The target is a TusA family sulfurtransferase from Haemophilus, or possibly one domain of it. The site combines helix residues, mostly nonpolar, with neighboring loop and strand residues. The binder is a nanobody, and numbering is sequential along each chain.

Target sequence: MQTYSLDLTGYRCPMPLLIAKQTFINCSKPSQFCLLLNIESYIDIKQLCKNLAIDILDESQNNQQIRMLLKVNR

Starting nanobody: QVQLVETGGGLVQPGGSLKLSCAASGSISSFYFVGWYRQAPGKQRELVATMFSNGDIYSEDSVKGRFTISRDNAKNTVYLQMNSLKPEDTAVYYCNAARRADLTEHYWGQGTQVTVSS

A model of the two together, with the target as the first chain:
Amino acid sequence: MQTYSLDLTGYRCPMPLLIAKQTFINCSKPSQFCLLLNIESYIDIKQLCKNLAIDILDESQNNQQIRMLLKVNR
Amino acid sequence: QVQLVETGGGLVQPGGSLKLSCAASGSISSFYFVGWYRQAPGKQRELVATMFSNGDIYSEDSVKGRFTISRDNAKNTVYLQMNSLKPEDTAVYYCNAARRADLTEHYWGQGTQVTVSS
């Protein structure tokens, strides 16, 4: 199983959500993603994970950034 | 390695139209997304519209129905058709693109000024 890093901190809302959604719907194999996002994007990304039935394996906050480990397309 | 050059900006009256062009020095058919941002004086740069490689389009609510993003892969050019322009649309408009989903190859143009004033 491949683990990919996706640093979304260089984009402001709503682009982190749009990028994440496009990335996950095009994921054809079981994969893990380590997302780095600004805290303002957290709610949007959590809702996206719920809507797409993506498992959140881990999450942690360091300052104003959140790191999420996700399992996509199991 | 890819350069993006915006053209088509200018001064226009409220209610007018402009068509912006973003010419890429490389093929845009393989880009993960291409799109337009704008930055008004004293404001943060904001997304206007973006087009993903699968054809999905997003437009910011304030421009829906008035602005249309499109592309011409043969000319490696992305367009923004802007209709029913308002003074609040005054900004520098930037082209943005990413070649890969992991965002390790993304590019910004230098911008083109759009001014909507009587």

Every structure and binding effect here is calculated, and none is measured. Each step makes one or more swaps in the incumbent, the best design so far, and is compared with it.

## Step 1: Positions 52, 58 and 96

Q: What do F52N, Y58L and N96D do together?

A: They are predicted to impair binding. In CDR2, F52 lies against target L18, I19 and Q22, and Y58 against P14 and L18; N96 in CDR3 only grazes target Y11. The variant cannot be placed reliably, perhaps because two rings are gone, so the starting design stays.

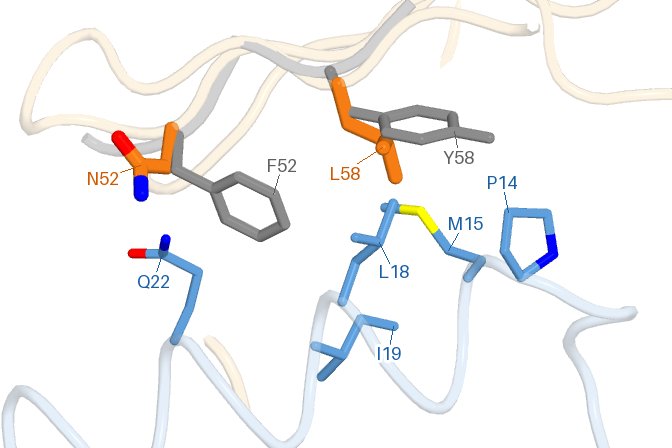
F52N and Y58L, overlaid on the earlier pose near target P14, L18, I19 and Q22, with old side chains gray, new ones orange and target residues blue. These views use one predicted model apiece and draw its polar contacts as dashes; the text counts only contacts that most of the models share.

## Step 2: Position 58

Q: What about Y58I alone?

A: The calculation disfavors it, and it is dropped. No dependable pose emerges. Isoleucine is hydrophobic, but probably cannot cover target P14 and L18 as a flat ring does.

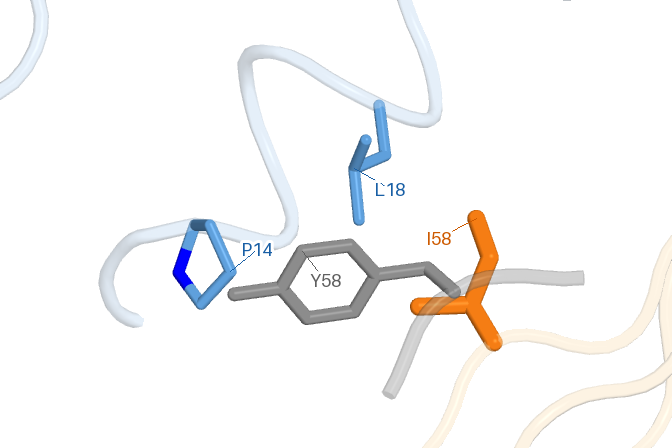
Y58I beside target P14 and L18.

## Step 3: Position 33

Q: How does F33L in CDR1 fare?

A: It is predicted to bind worse and is discarded. F33 touches target Y11, M15 and I19, whereas leucine leaves the pose uncertain. Spanning all three may take the broader ring.

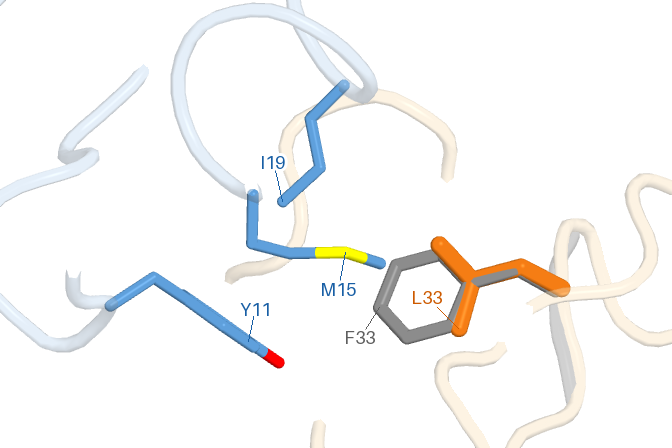
F33L, overlaid on the earlier pose, with target Y11, M15 and I19.

## Step 4: Positions 33 and 52

Q: What follows from F33W with F52K?

A: The modelled interface deteriorates, and the incumbent stands. Both phenylalanines meet target I19, and their replacements yield no trustworthy pose. Tryptophan's bulk or lysine's charge could be responsible.

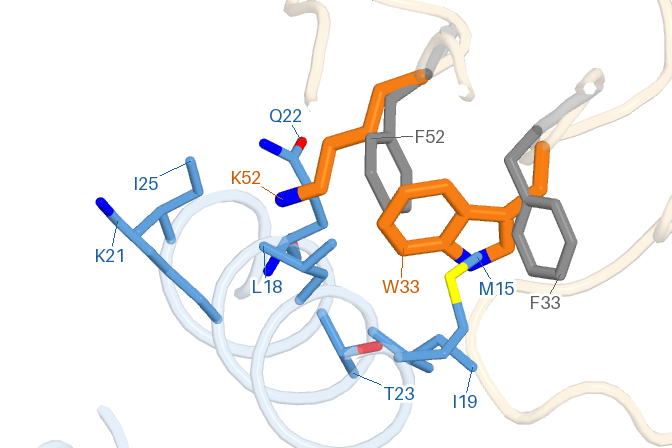
F33W and F52K, overlaid on the earlier pose, near target M15, L18, I19 and Q22.

## Step 5: Position 101

Q: What does A101E do in CDR3?

A: It is predicted to improve binding greatly and becomes the incumbent. A101 only brushes target L6 and T23, and glutamate makes no lasting contact, so the effect seems indirect, perhaps a repositioned loop.

Binder L103 trades contact with target L6 and Y11 for a backbone hydrogen bond to Y11. Binder T104 now meets target D7 and binder H106 meets Y11, while binder T50 leaves target M15.

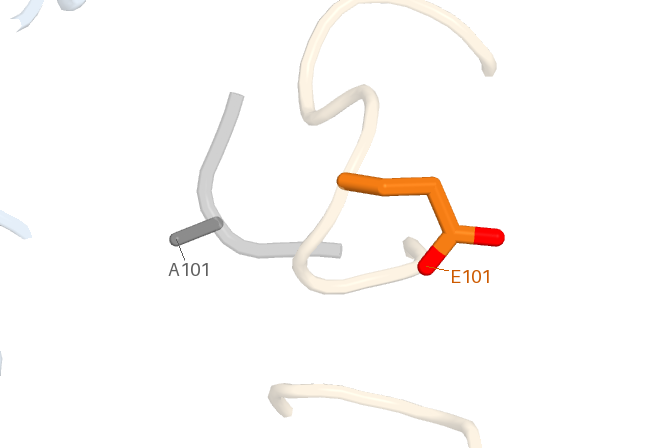
A101E, with the old binder overlaid on the new pose and no target residue close enough to draw.

## Step 6: Positions 32, 103 and 104

Q: How do Y32F, L103P and T104S fare?

A: The calculation favors them, and all three carry forward. In CDR1, F32 gives up tyrosine's hydrogen bonds to target T23 and rests against I19, Q22 and T23. P103 keeps the backbone bond to target Y11 and reaches L6. S104 and H106 gain hydrogen bonds to the backbones of target D7 and G10, respectively. Proline may stiffen CDR3, but no swap can be credited alone.

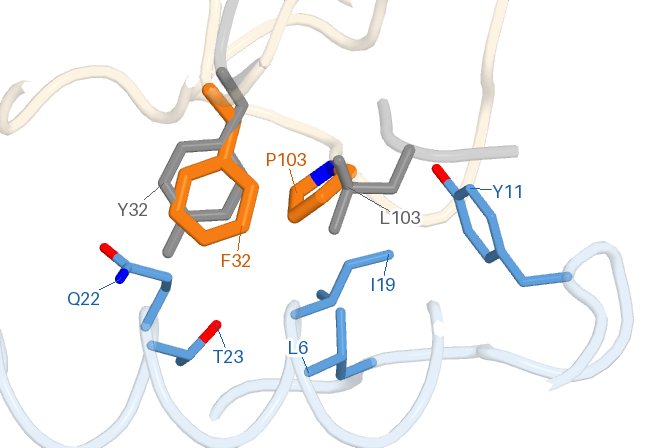
Y32F and L103P with target L6, Y11, I19, Q22 and T23.

## Step 7: Position 98

Q: What happens with A98V in CDR3?

A: It is predicted to destabilize the complex severely, so alanine stays. Either residue just skims target Y11, but with valine, S104 loses target D7 and H106 loses its bond to target G10. The branched side chain may push the loop out of place.

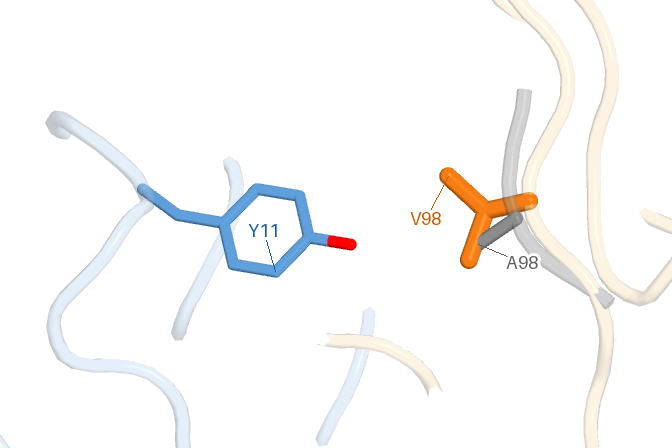
A98V beside target Y11.

## Step 8: Positions 33, 52 and 104

Q: What comes of F33S, F52W and S104Q?

A: The modelled interface deteriorates sharply, and none is kept. The swaps remove one ring facing the target helix, enlarge another and lengthen the residue bonded to target D7. With no reliable pose, their effects cannot be separated.

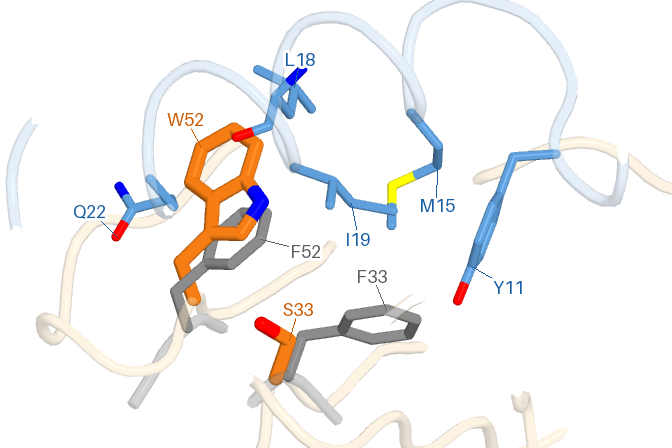
F52W and F33S, overlaid on the earlier pose, with target Y11, M15, L18, I19 and Q22.

## Step 9: Positions 32, 52 and 54

Q: And F32L, F52H and N54R?

A: This variant is predicted to bind much worse and is set aside. All three original residues contact target Q22, N54 through a hydrogen bond. The pose becomes uncertain, possibly because so much changes around that glutamine.

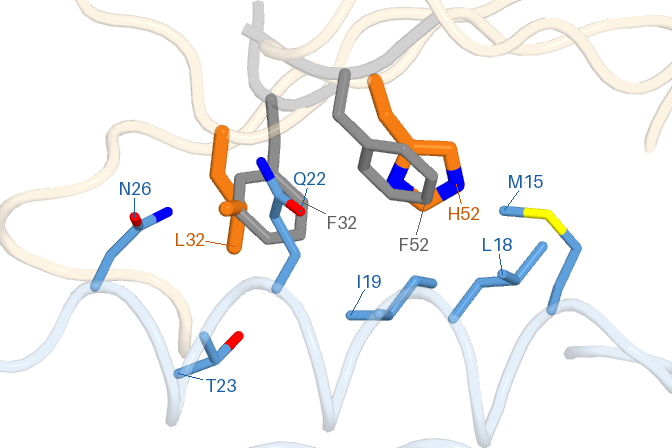
F52H and F32L near target L18, I19, Q22 and T23.

## Step 10: Positions 102 and 106

Q: What do D102N and H106K change?

A: Predicted binding is about the same, and the incumbent remains. Neither residue at 102 holds a target contact. K106 preserves histidine's bond to the target G10 backbone and its contact with Y11. It also lies against G10, while binder F32 loses target I19.

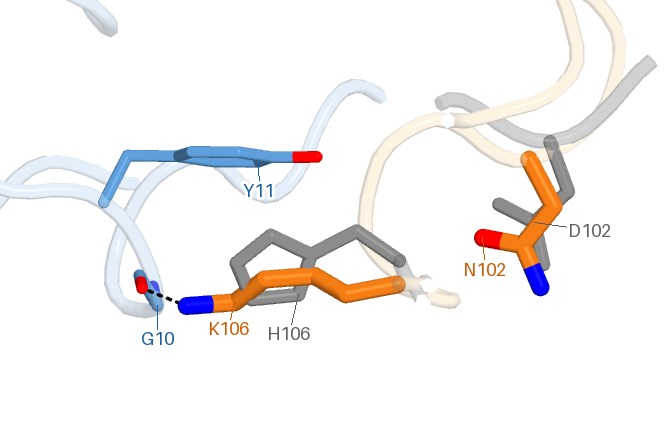
H106K and D102N with target G10 and Y11.

## Step 11: Positions 32 and 52

Q: How does F32Y with F52M compare?

A: The pair is disfavored by the calculation and dropped. Flexible, nonpolar M52 still reaches target L18, I19 and Q22. Y32 hydrogen-bonds to Q22 and T23 but loses I19.

Binder S53 gains a bond to Q22, and binder T50 regains M15. However, N54 and D56 lose their bonds to Q22, and framework Q44 loses its bond to target R12. Those losses may outweigh the gains.

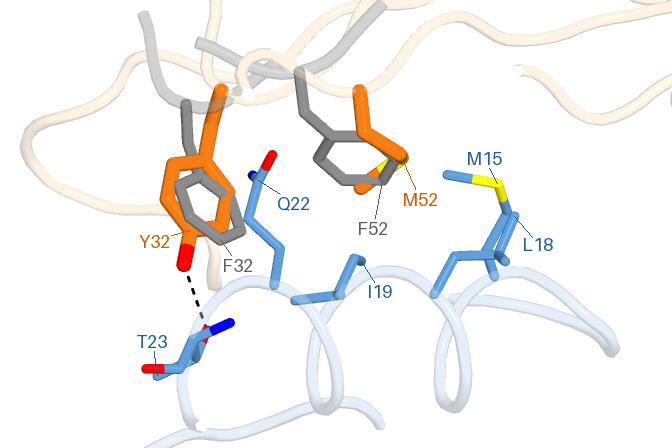
F32Y and F52M with target L18, I19, Q22 and T23.

## Step 12: Position 52

Q: What does F52Y do alone?

A: It is predicted to impair binding severely, so phenylalanine stays. One added hydroxyl leaves no convincing pose, suggesting a snug, largely nonpolar fit against target L18, I19 and Q22.

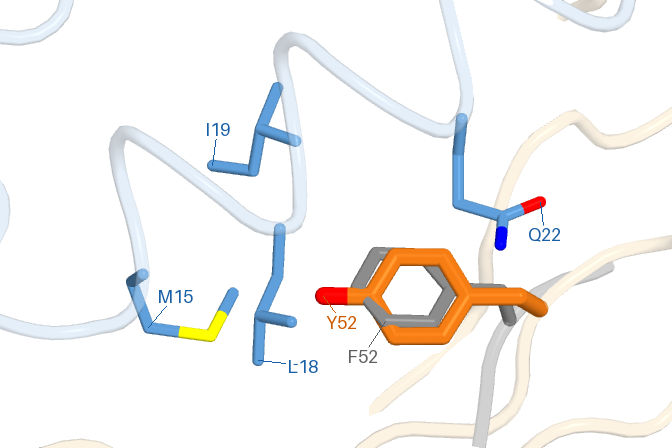
F52Y with target M15, L18, I19 and Q22.

## Step 13: Positions 31 and 106

Q: What about F31L with H106K?

A: The modelled interface improves, making this the incumbent. Position 31 in CDR1 has no stable target contact either way. K106 keeps histidine's contacts with target G10 and Y11, and S104 loses its hydrogen bond to target D7.

The contacts do not explain the gain. H106K made no net difference alongside D102N, which hints at F31L, but neither swap is tested alone.

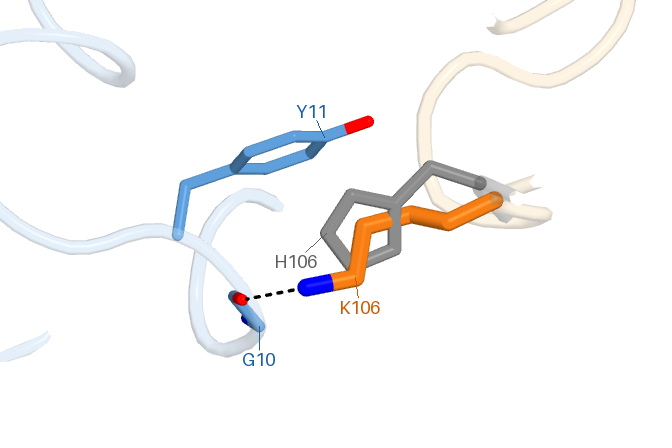
H106K with target G10 and Y11.

## Step 14: Positions 32, 58 and 106

Q: How do F32Y, Y58R and K106R fare?

A: The calculation strongly disfavors them, and the incumbent holds. The original residues touch the target helix and loop, but the variant has no credible pose. A charged arginine facing target P14 and L18 is one plausible cause.

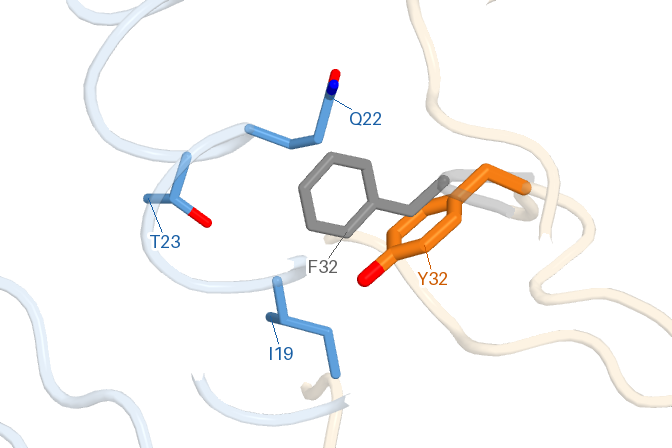
F32Y, overlaid on the earlier pose, with target I19, Q22 and T23.

## Step 15: Positions 56 and 106

Q: What results from D56N with K106R?

A: Predicted binding is far worse, and both are discarded. N56 in CDR2 keeps the hydrogen bond to target Q22 and also rests against it, while R106 retains lysine's contacts with target G10 and Y11. The contacts leave the drop unexplained.

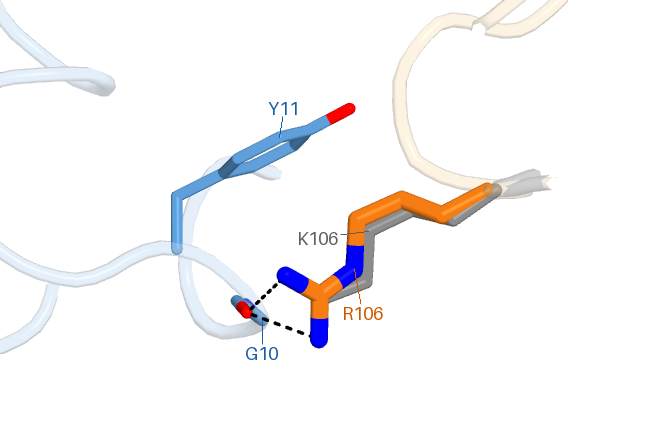
K106R with target G10 and Y11.

## Step 16: Positions 52 and 56

Q: And F52L with D56T?

A: They are predicted to destabilize the complex greatly, and neither is retained. The ring against target L18 and I19 and the carboxylate bonded to Q22 both go, and no reliable pose remains. Either loss could matter.

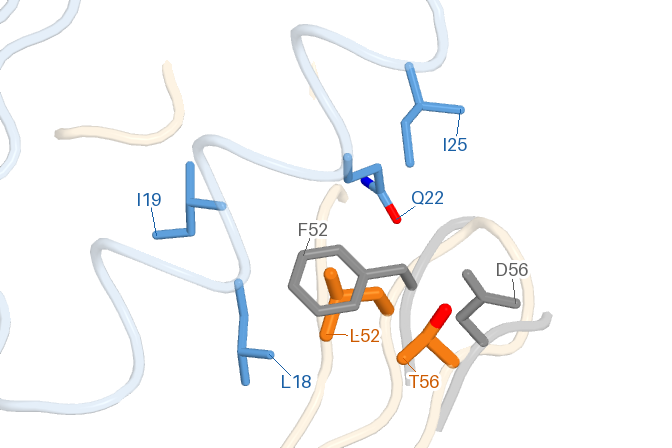
F52L and D56T with target L18, I19, Q22 and I25.

## Step 17: Position 33

Q: What does F33G do?

A: The modelled interface deteriorates badly, so F33 stays. Glycine offers no side chain to target Y11, M15 and I19, which probably explains why the pose is unresolved.

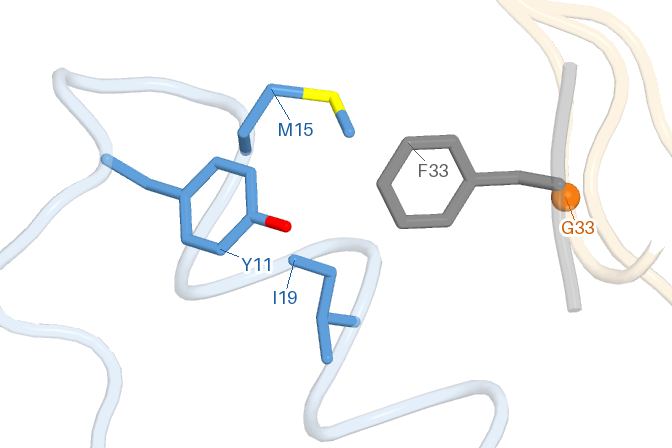
F33G, overlaid on the earlier pose, with target Y11, M15 and I19.

## The final design

The best design is the one from step 13, carrying F31L, Y32F, A101E, L103P, T104S and H106K. It is predicted to bind far better than the start, with a confidently modelled interface.

Final nanobody: QVQLVETGGGLVQPGGSLKLSCAASGSISSLFFVGWYRQAPGKQRELVATMFSNGDIYSEDSVKGRFTISRDNAKNTVYLQMNSLKPEDTAVYYCNAARREDPSEKYWGQGTQVTVSS

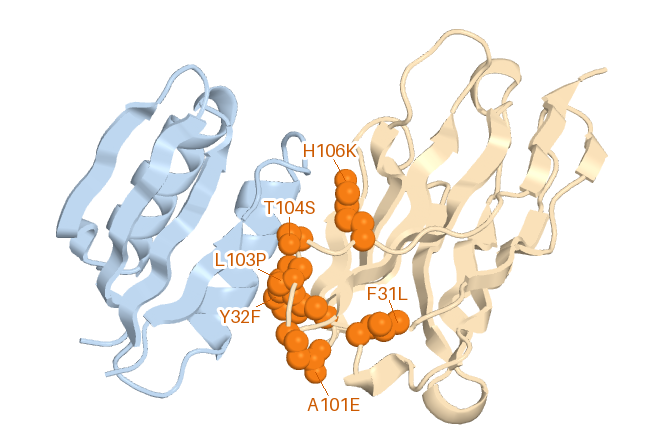
The final complex, with the target pale blue, the binder pale orange and side chains that differ from the start as orange spheres.

## What this target wants

The predictions favor aromatic rings against the target helix and adjoining loop: F33 on Y11, M15 and I19; F52 on L18, I19 and Q22; and Y58 on P14 and L18. Every variant altering one of these fares worse.

Around them, binder F32 meets target Q22 and T23, and polar N54 and D56 hydrogen-bond to Q22. In the framework, nonpolar L47 covers target P14 and M15, while Q44 and the R45 backbone bond to target R12.

In CDR3, the calculation favors a small alanine at 98 and glutamate at 101, apparently for their effect on the loop. P103 meets target L6, Y11 and I19, a small serine at 104 sits by D7, and lysine or histidine at 106 engages G10 and Y11.

The predictions argue against shrinking F33, adding a hydroxyl to F52, replacing Y58 with isoleucine, putting valine at 98 or combining D56N with K106R.